# Recognizing the sheet face of a nuclear transport factor 2 family protein

An exposed β-sheet poses a mixed chemical problem. Nonpolar side chains lie beside acidic and basic ones, and a partner that covers them must make up for the water it displaces. Here the sheet belonged to a nuclear transport factor 2 family protein from Macrococcus, and the partner was a helical minibinder of 94 residues.

Target sequence: MGYVNLFINWKNQDLEKVKKQLSESLKATFVFNGDREVTYNYSQIVNLFEKRFETEQNWTFDVLKRFKRNDEQVVIVNIMRECNDYTLIEPLAVCLLTFKDNKLIRLYMETELVSD

Starting binder sequence: GLSPEEAFRAFWRRLNEEIQLKVAELVALAVQSDNERAARKAVRLYARKFRKPPPPEVLERFLRRYDRLMEYTDDPEEILDRLIAFLEEEEAKQ

Here is the predicted structure of the unmutated complex.
Amino acid sequence: MGYVNLFINWKNQDLEKVKKQLSESLKATFVFNGDREVTYNYSQIVNLFEKRFETEQNWTFDVLKRFKRNDEQVVIVNIMRECNDYTLIEPLAVCLLTFKDNKLIRLYMETELVSD
Amino acid sequence: GLSPEEAFRAFWRRLNEEIQLKVAELVALAVQSDNERAARKAVRLYARKFRKPPPPEVLERFLRRYDRLMEYTDDPEEILDRLIAFLEEEEAKQ
């Protein structure tokens, strides 16, 4: 299943394997705390992953629901992260992910972070 | 036997899991209706209202209202607008 592999590679911070699971037509919309909305394309999302993977983080994915729509699989997931010292667990986002042909084609994210 | 503290935490966890399932149902209904605005509202509802959930009595009333709205209409945006309004009214009482 495409989403399971994405989360495993994301948790392992393996950028090259994550990139293989992103569609080049990916559109990713982030709504930050303060209601600022940004939509990123494939290259921008790859750059975001690369930057985030510069620091080792413990990523956790809690899948709330998955279902099919036509030839797409849709996943609703909580994403959390924990700093390496394990004294802080930080909820990051609630995401709606859409996969086609086992590649992520759409991401919509509500995050508690203020825009970086 | 669970202690009173353990019993309360288990009840709270169960209530939160039920809320998560209900919100995920709304996201699914919105996506399958091809209504991205409603899908985004449902994700926002969970992100903003239920990652730090209201008191248990508010959550119980939310669940009852959800069930009644699902019987009344299959329009995900109407359901979401009414549930959001309910929660905002409850927050104003605090």
């Amino acid at each position: 299943m495409g989403y399971v592999n994405l989360f495993i590679n994301w948790k392992n911070q393996d950028l090259e394997k994550v990139k293989k699971q992103l569609s080049e037509s990916l559109k990713a919309t982030f709504v930050f705390n303060g209601d600022r909305e940004v939509t990123y394309n494939y290259s921008q999302i790859v750059n975001l992953f690369e930057k985030r993977f510069e620091t080792e983080q413990n990523w956790t994915f809690d899948v709330l629901k998955r279902f099919k729509r036509n030839d797409e699989q849709v996943v609703i997931v909580n994403i959390m992260r924990e700093c390496n010292d394990y004294t802080l667990i930080e909820p990051l986002a609630v995401c709606l992910l859409t996969f086609k042909d086992n590649k992520l084609i759409r991401l919509y994210m509500e995050t508690e972070l203020v825009s970086d | 036997g669970l202690s009173p503290e353990e019993a309360f935490r288990a009840f709270w966890r169960r209530l939160n899991e039920e809320i998560q399932l209900k919100v995920a149902e709304l996201v699914a209904l919105a996506v399958q209706s091809d209504n991205e605005r409603a899908a985004r509202k449902a994700v926002r509802l969970y992100a903003r209202k239920f990652r730090k959930p209201p008191p248990p009595e508010v959550l119980e009333r939310f669940l009852r209202r959800y069930d009644r709205l699902m019987e009344y209409t299959d329009d995900p945006e109407e359901i979401l607008d009414r549930l959001i309004a309910f929660l905002e009214e409850e927050e104003a009482k605090q």

All complexes were modeled, so both the contacts and the binding outcomes were predictions rather than measurements. Each round applied one or more swaps to the baseline, the best binder up to that point, and was judged against it.

## The loop after helix 2, and helix 3

Round 1 made the swap R51G, at a binder loop arginine that lay against target P91, A93 and V94 and hydrogen-bonded to the A93 backbone. Predicted binding was far weaker. The variant could not be placed reliably on the target. Glycine probably both removed an anchor and loosened the loop.

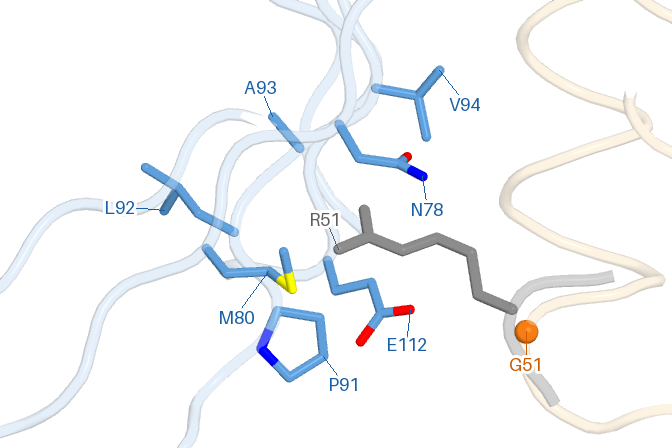
R51G laid onto the earlier design's pose, with the old side chain gray, the new residue orange and target residues, including P91, A93 and V94, blue. Each close-up shows one of several predicted models, with close polar atoms joined by dashes; only those that persist from model to model count as bonds in the text.

Round 2 tested L59A in helix 3, where the leucine had no lasting contact with the target. Predicted affinity increased, and the variant became the baseline. Alanine also stayed clear of the target, and binder Q20 lost its contact with target L64, so the contacts did not explain the gain.

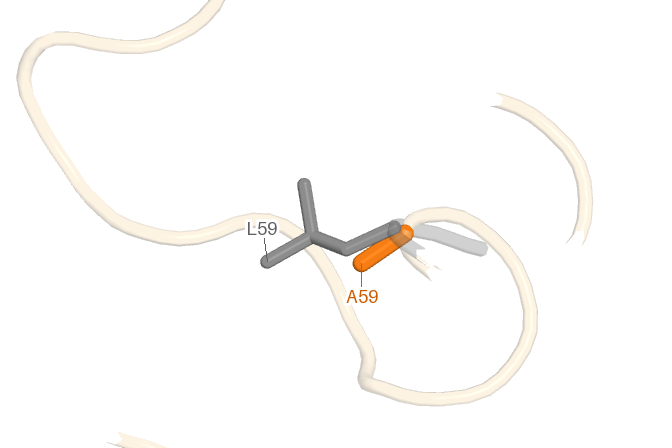
L59A, with no target residue near enough to be drawn.

## Helices 1 and 2 against the sheet

Round 3 introduced A39R in helix 2, at an alanine that only grazed target L96. The result was a large predicted loss. No dependable binding mode emerged, which suggested that a long, charged side chain did not fit beside that leucine.

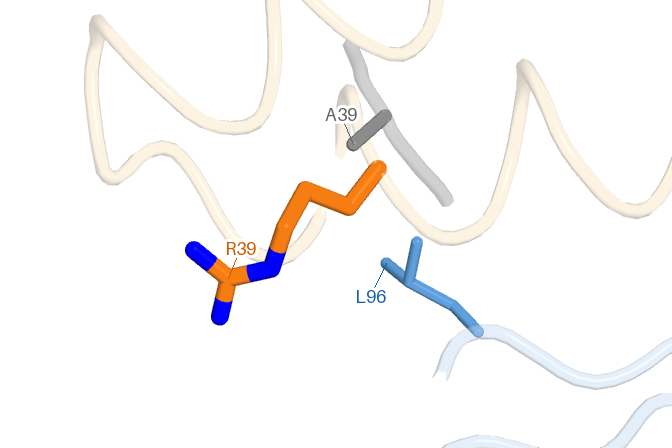
A39R beside target L96.

Round 4 combined E25L/E36Q. Binder E25 had brushed target K65, while E36 had formed a salt bridge with target R106. The pair was predicted to diminish binding greatly, and the binder's placement became uncertain. Removing negative charge near basic target residues was a plausible cause, though neither swap was tested alone.

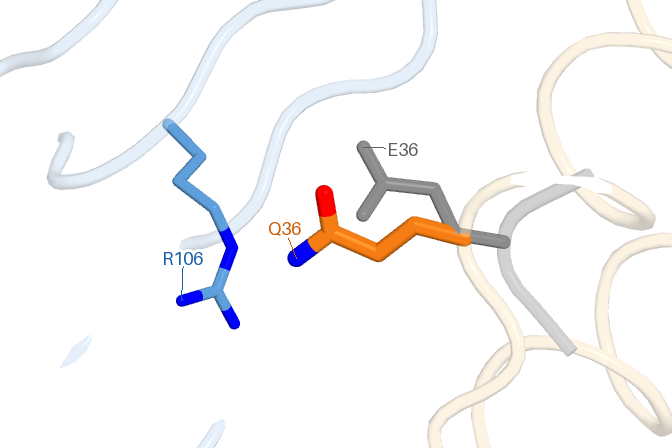
E36Q beside target R106.

Round 5 paired A39I/R48K, replacing the alanine near target L96 and an arginine salt-bridged to target D35 and E110. Predicted affinity decreased sharply, with no well-defined complex. Branched isoleucine may have crowded the sheet, or lysine may have kept the charge without matching arginine's hydrogen-bond geometry.

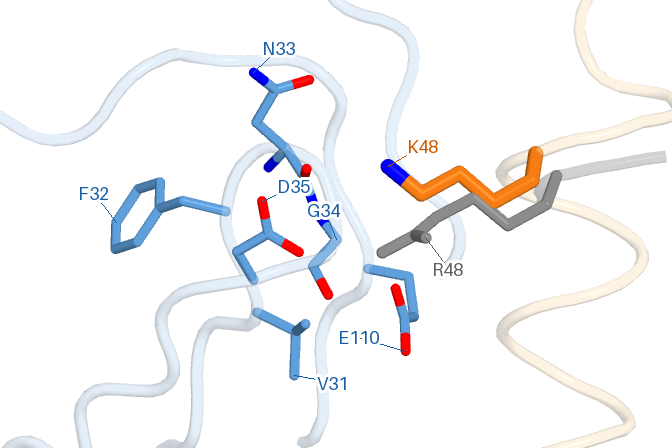
R48K with target residues including D35 and E110.

Round 6 tried E36L/Y46R. Binder E36 had paired with target R106, and Y46 had rested on target L64, N78 and V94, with a hydrogen bond to N78. Predicted binding was much weaker, and the model settled on no clear arrangement. Either the lost acid or the new charge over nonpolar residues could have been responsible.

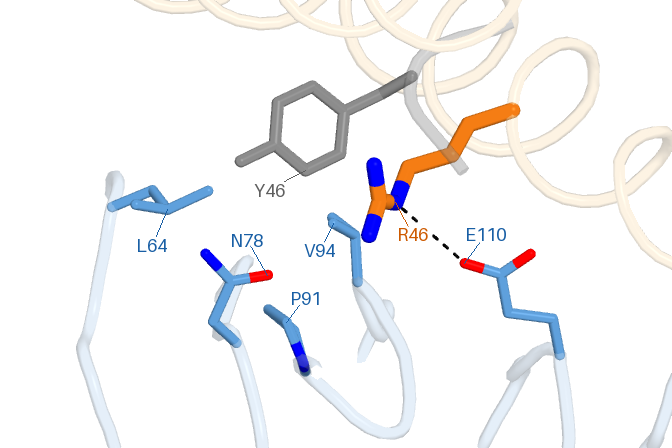
Y46R with target L64, N78, P91, V94 and E110.

Round 7 made V31I in helix 1. The binder's valine had touched target F67, R69, V74 and L96, and its backbone had hydrogen-bonded to R69. Predicted binding was essentially unchanged, and the baseline stood. Isoleucine kept all these contacts, so its extra carbon apparently found room but nothing new to engage.

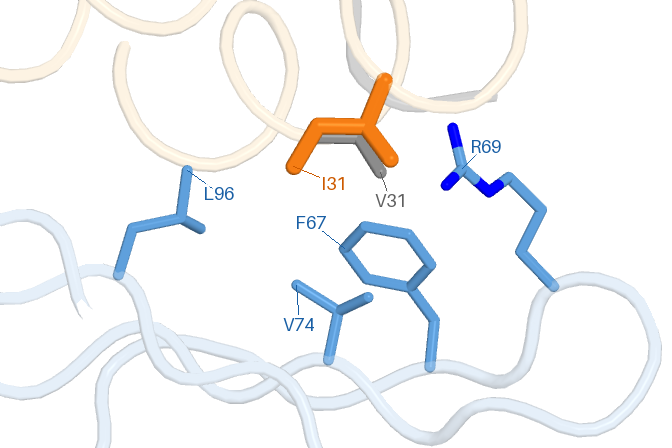
V31I among target F67, R69, V74 and L96.

Round 8 applied Y46R alone, replacing the tyrosine that covered target L64, N78 and V94. A large predicted loss followed, with no credible docking. This swap was therefore sufficient for a loss like that of round 6, leaving the effect of E36L unknown. The likely cost was stripping water from a charged group over leucine and valine.

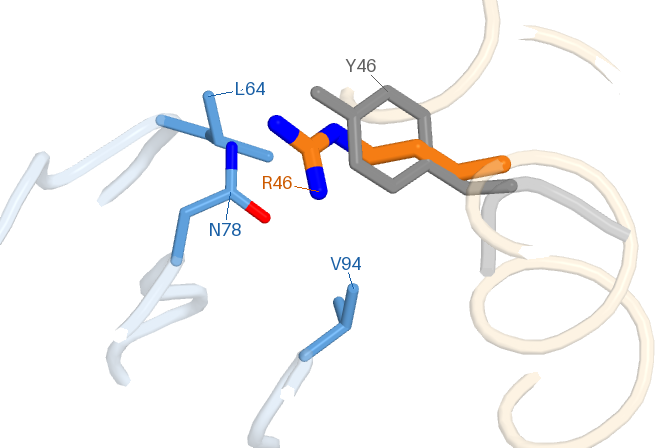
Y46R laid onto the earlier design's pose, near target L64, N78 and V94.

Round 9 placed V43H in helix 2, where valine had nestled against target V94, Y108 and E110. The swap was predicted to diminish binding severely. No trustworthy complex was obtained, perhaps because a rigid, polar ring could not settle into the space that valine had filled.

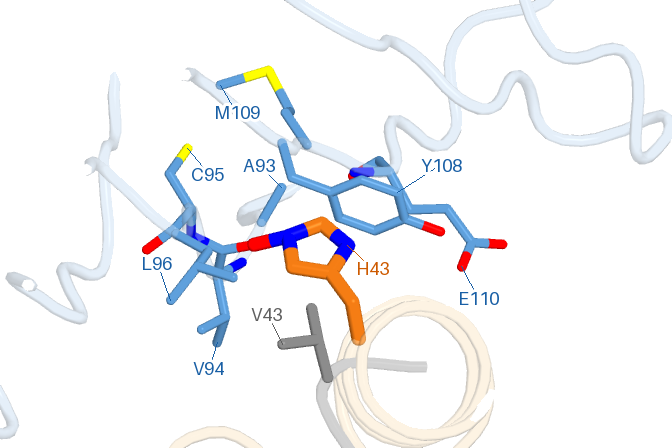
V43H with target residues including V94, L96, Y108 and E110.

Round 10 tested V31Y, at the valine beside target F67, R69, V74 and L96. Predicted affinity held about level, and the swap was not kept. Tyrosine touched the same residues but lacked the backbone hydrogen bond. Binder Q20 regained target L64, binder V43 traded target E110 for L96, and binder Q32 left target F67. These changes may have canceled out.

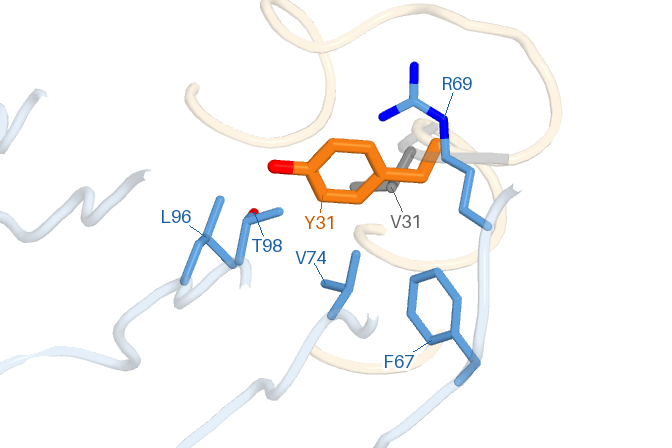
V31Y among target F67, R69, V74, L96 and T98.

## The charged rim and its nonpolar neighbors

Round 11 reversed a charge in helix 1 with E17R, at a glutamate that had no persistent target partner. It was predicted to boost binding and joined L59A in the baseline. The arginine formed a salt bridge with target D62. Binder L21 now met target L64, and binder A24 shifted from target K65 to L64 and I76. Attraction to the aspartate probably helped seat this stretch of helix.

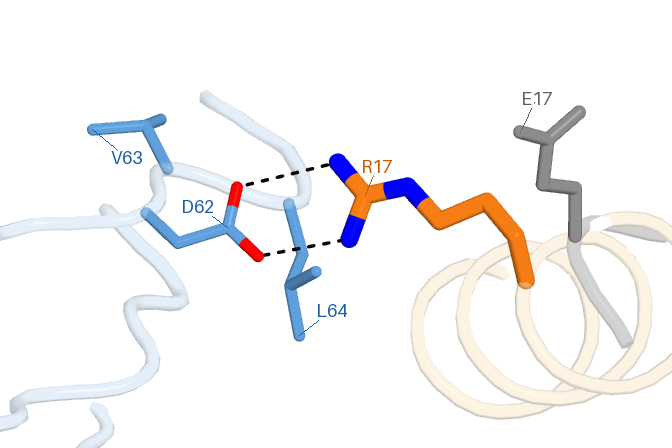
E17R near target D62, V63 and L64.

Round 12 made R40Y, at a helix 2 arginine that had formed a salt bridge with target E37 and leaned on Y108. There was no clear predicted gain or loss, so arginine stayed. Tyrosine contacted target L96 and Y108 and hydrogen-bonded to R106. Binder R44 gained a hydrogen bond to target Y108 but gave up its bridge to D35 and its packing against E110, which binder R48 took up. The new interactions seemed to offset those lost.

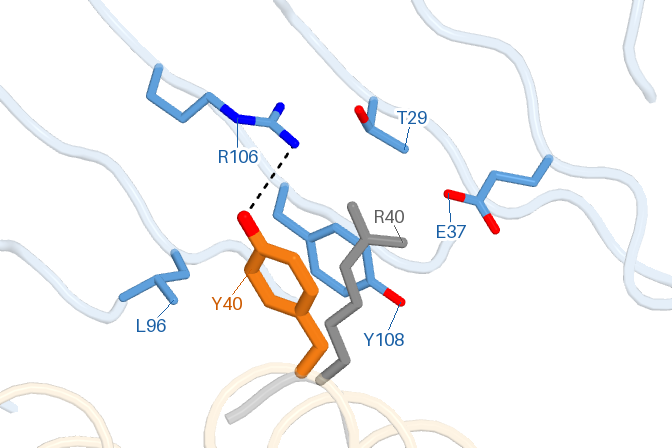
R40Y with target T29, E37, L96, R106 and Y108.

Round 13 introduced V31Q, where valine now touched target F67, R69 and L96. Predicted binding was weaker. Glutamine kept the backbone hydrogen bond to R69 and added another hydrogen bond, but no longer packed against that residue. Binder R44 also lost its bridge to target D35. Since isoleucine and tyrosine had been tolerated, nonpolar surface appeared more useful here than extra hydrogen bonding.

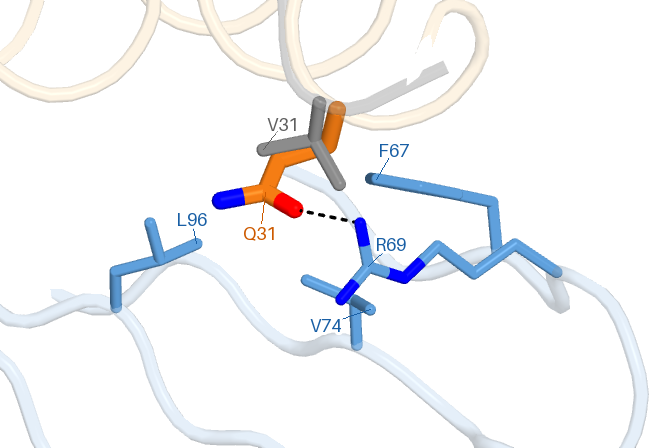
V31Q among target F67, R69, V74 and L96.

Round 14 tried A24R, at a helix 1 alanine seated on target L64 and I76. Predicted affinity decreased steeply, and the binder found no convincing position. A methyl group presumably let the helix approach the sheet closely, whereas arginine brought bulk and charge into a nonpolar gap.

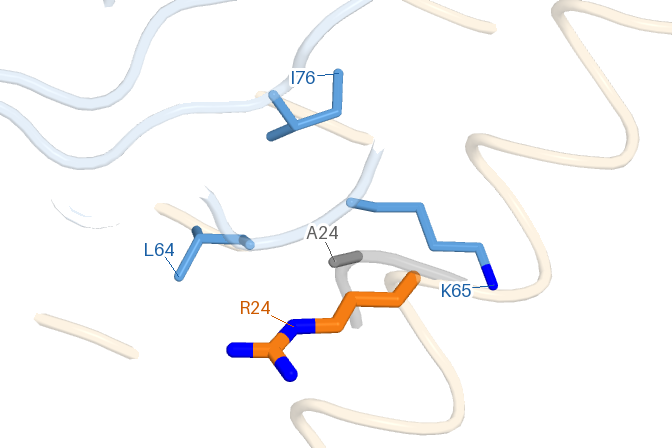
A24R near target L64, K65 and I76.

## The sheet-facing side of helix 2, and helix 3

Round 15 combined Y46L/Y72E. In this baseline, binder Y46 lay on target L64, N78 and V94 without its earlier hydrogen bond, and Y72 in helix 3 had no stable target contact. Predicted binding was stronger, and both swaps were carried forward. Leucine retained L64 and V94, while E72 made no regular contact. Binder Q20 regained target L64, and binder V31 lost its backbone hydrogen bond to target R69. Leucine plausibly suited the aliphatic patch where arginine had not, but the gain could not be assigned to either swap.

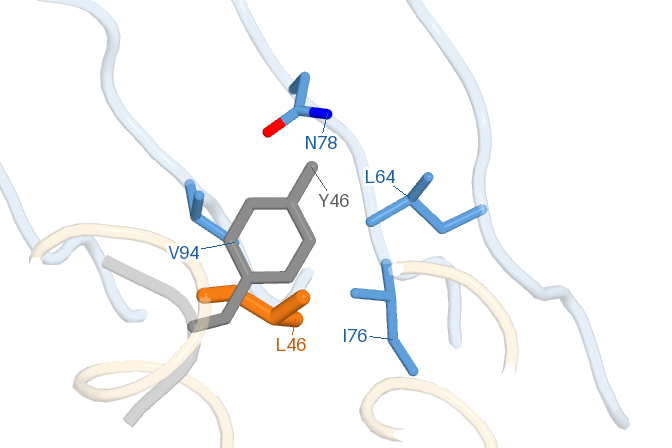
Y46L with target L64, I76, N78 and V94.

Round 16 paired V43M/R48Y. The valine had contacted target V94, Y108 and E110, and the arginine had bridged to target D35 and E110. Predicted affinity was about the same, so the baseline remained. Methionine reached target V94, C95, L96 and Y108. Tyrosine spread over target N33, G34, E110, T111 and E112, hydrogen-bonding to E110 and the backbones of G34 and T111. Binder R51 and K52 picked up target E90, but binder V27 and V31 lost target L96, and binder R44 lost target D35. Gains and losses apparently balanced, although one swap could have masked the other.

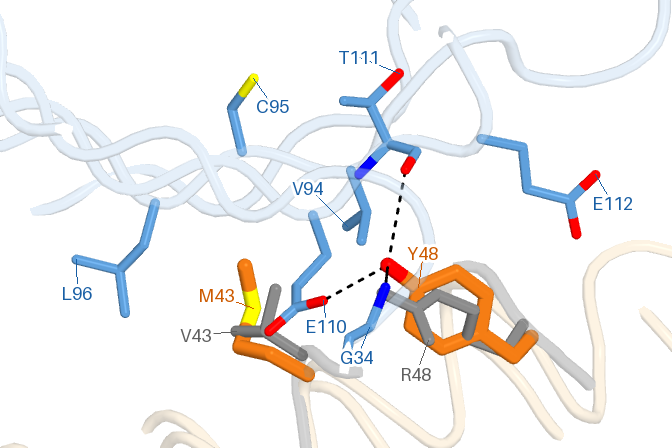
V43M/R48Y with target residues including G34, V94, L96, E110 and T111.

## The interface as a whole

The best design came from round 15 and carried E17R/Y46L/L59A/Y72E. Its predicted binding was far stronger than that of the starting binder, and its interface was modeled with confidence.

Final binder sequence: GLSPEEAFRAFWRRLNREIQLKVAELVALAVQSDNERAARKAVRLLARKFRKPPPPEVAERFLRRYDRLMEETDDPEEILDRLIAFLEEEEAKQ

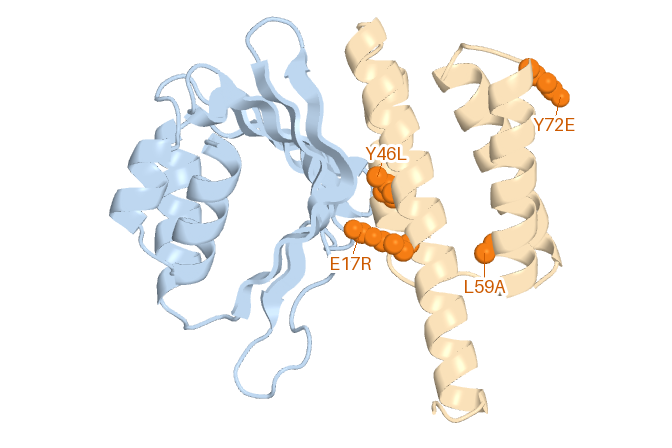
The whole final complex, with the target pale blue, the binder pale orange and the side chains that differ from the start as orange spheres.

The predictions favored a nonpolar center, with binder A24, V27, V31, V43 and L46 covering target L64, F67, I76, V94 and L96. Alanine was the best residue tried at binder positions 24 and 39. Position 31 accepted valine, isoleucine or tyrosine, and position 43 accepted methionine alongside R48Y. Position 46 suited tyrosine or leucine, the latter tested only with Y72E. Away from the interface, alanine was preferred to leucine at 59.

Around that center, they favored complementary charge: binder R17 against target D62, binder R44 and R48 against target D35 and E110, and binder E25 against target K65, with binder R51 at the target's P91 loop. Tyrosine could replace arginine at binder position 40, or at 48 together with V43M, without predicted benefit. They disfavored arginine at 24, 39 or 46, histidine at 43, glutamine at 31, glycine at 51, the A39I/R48K pair, and removing the acids at 25 and 36 together.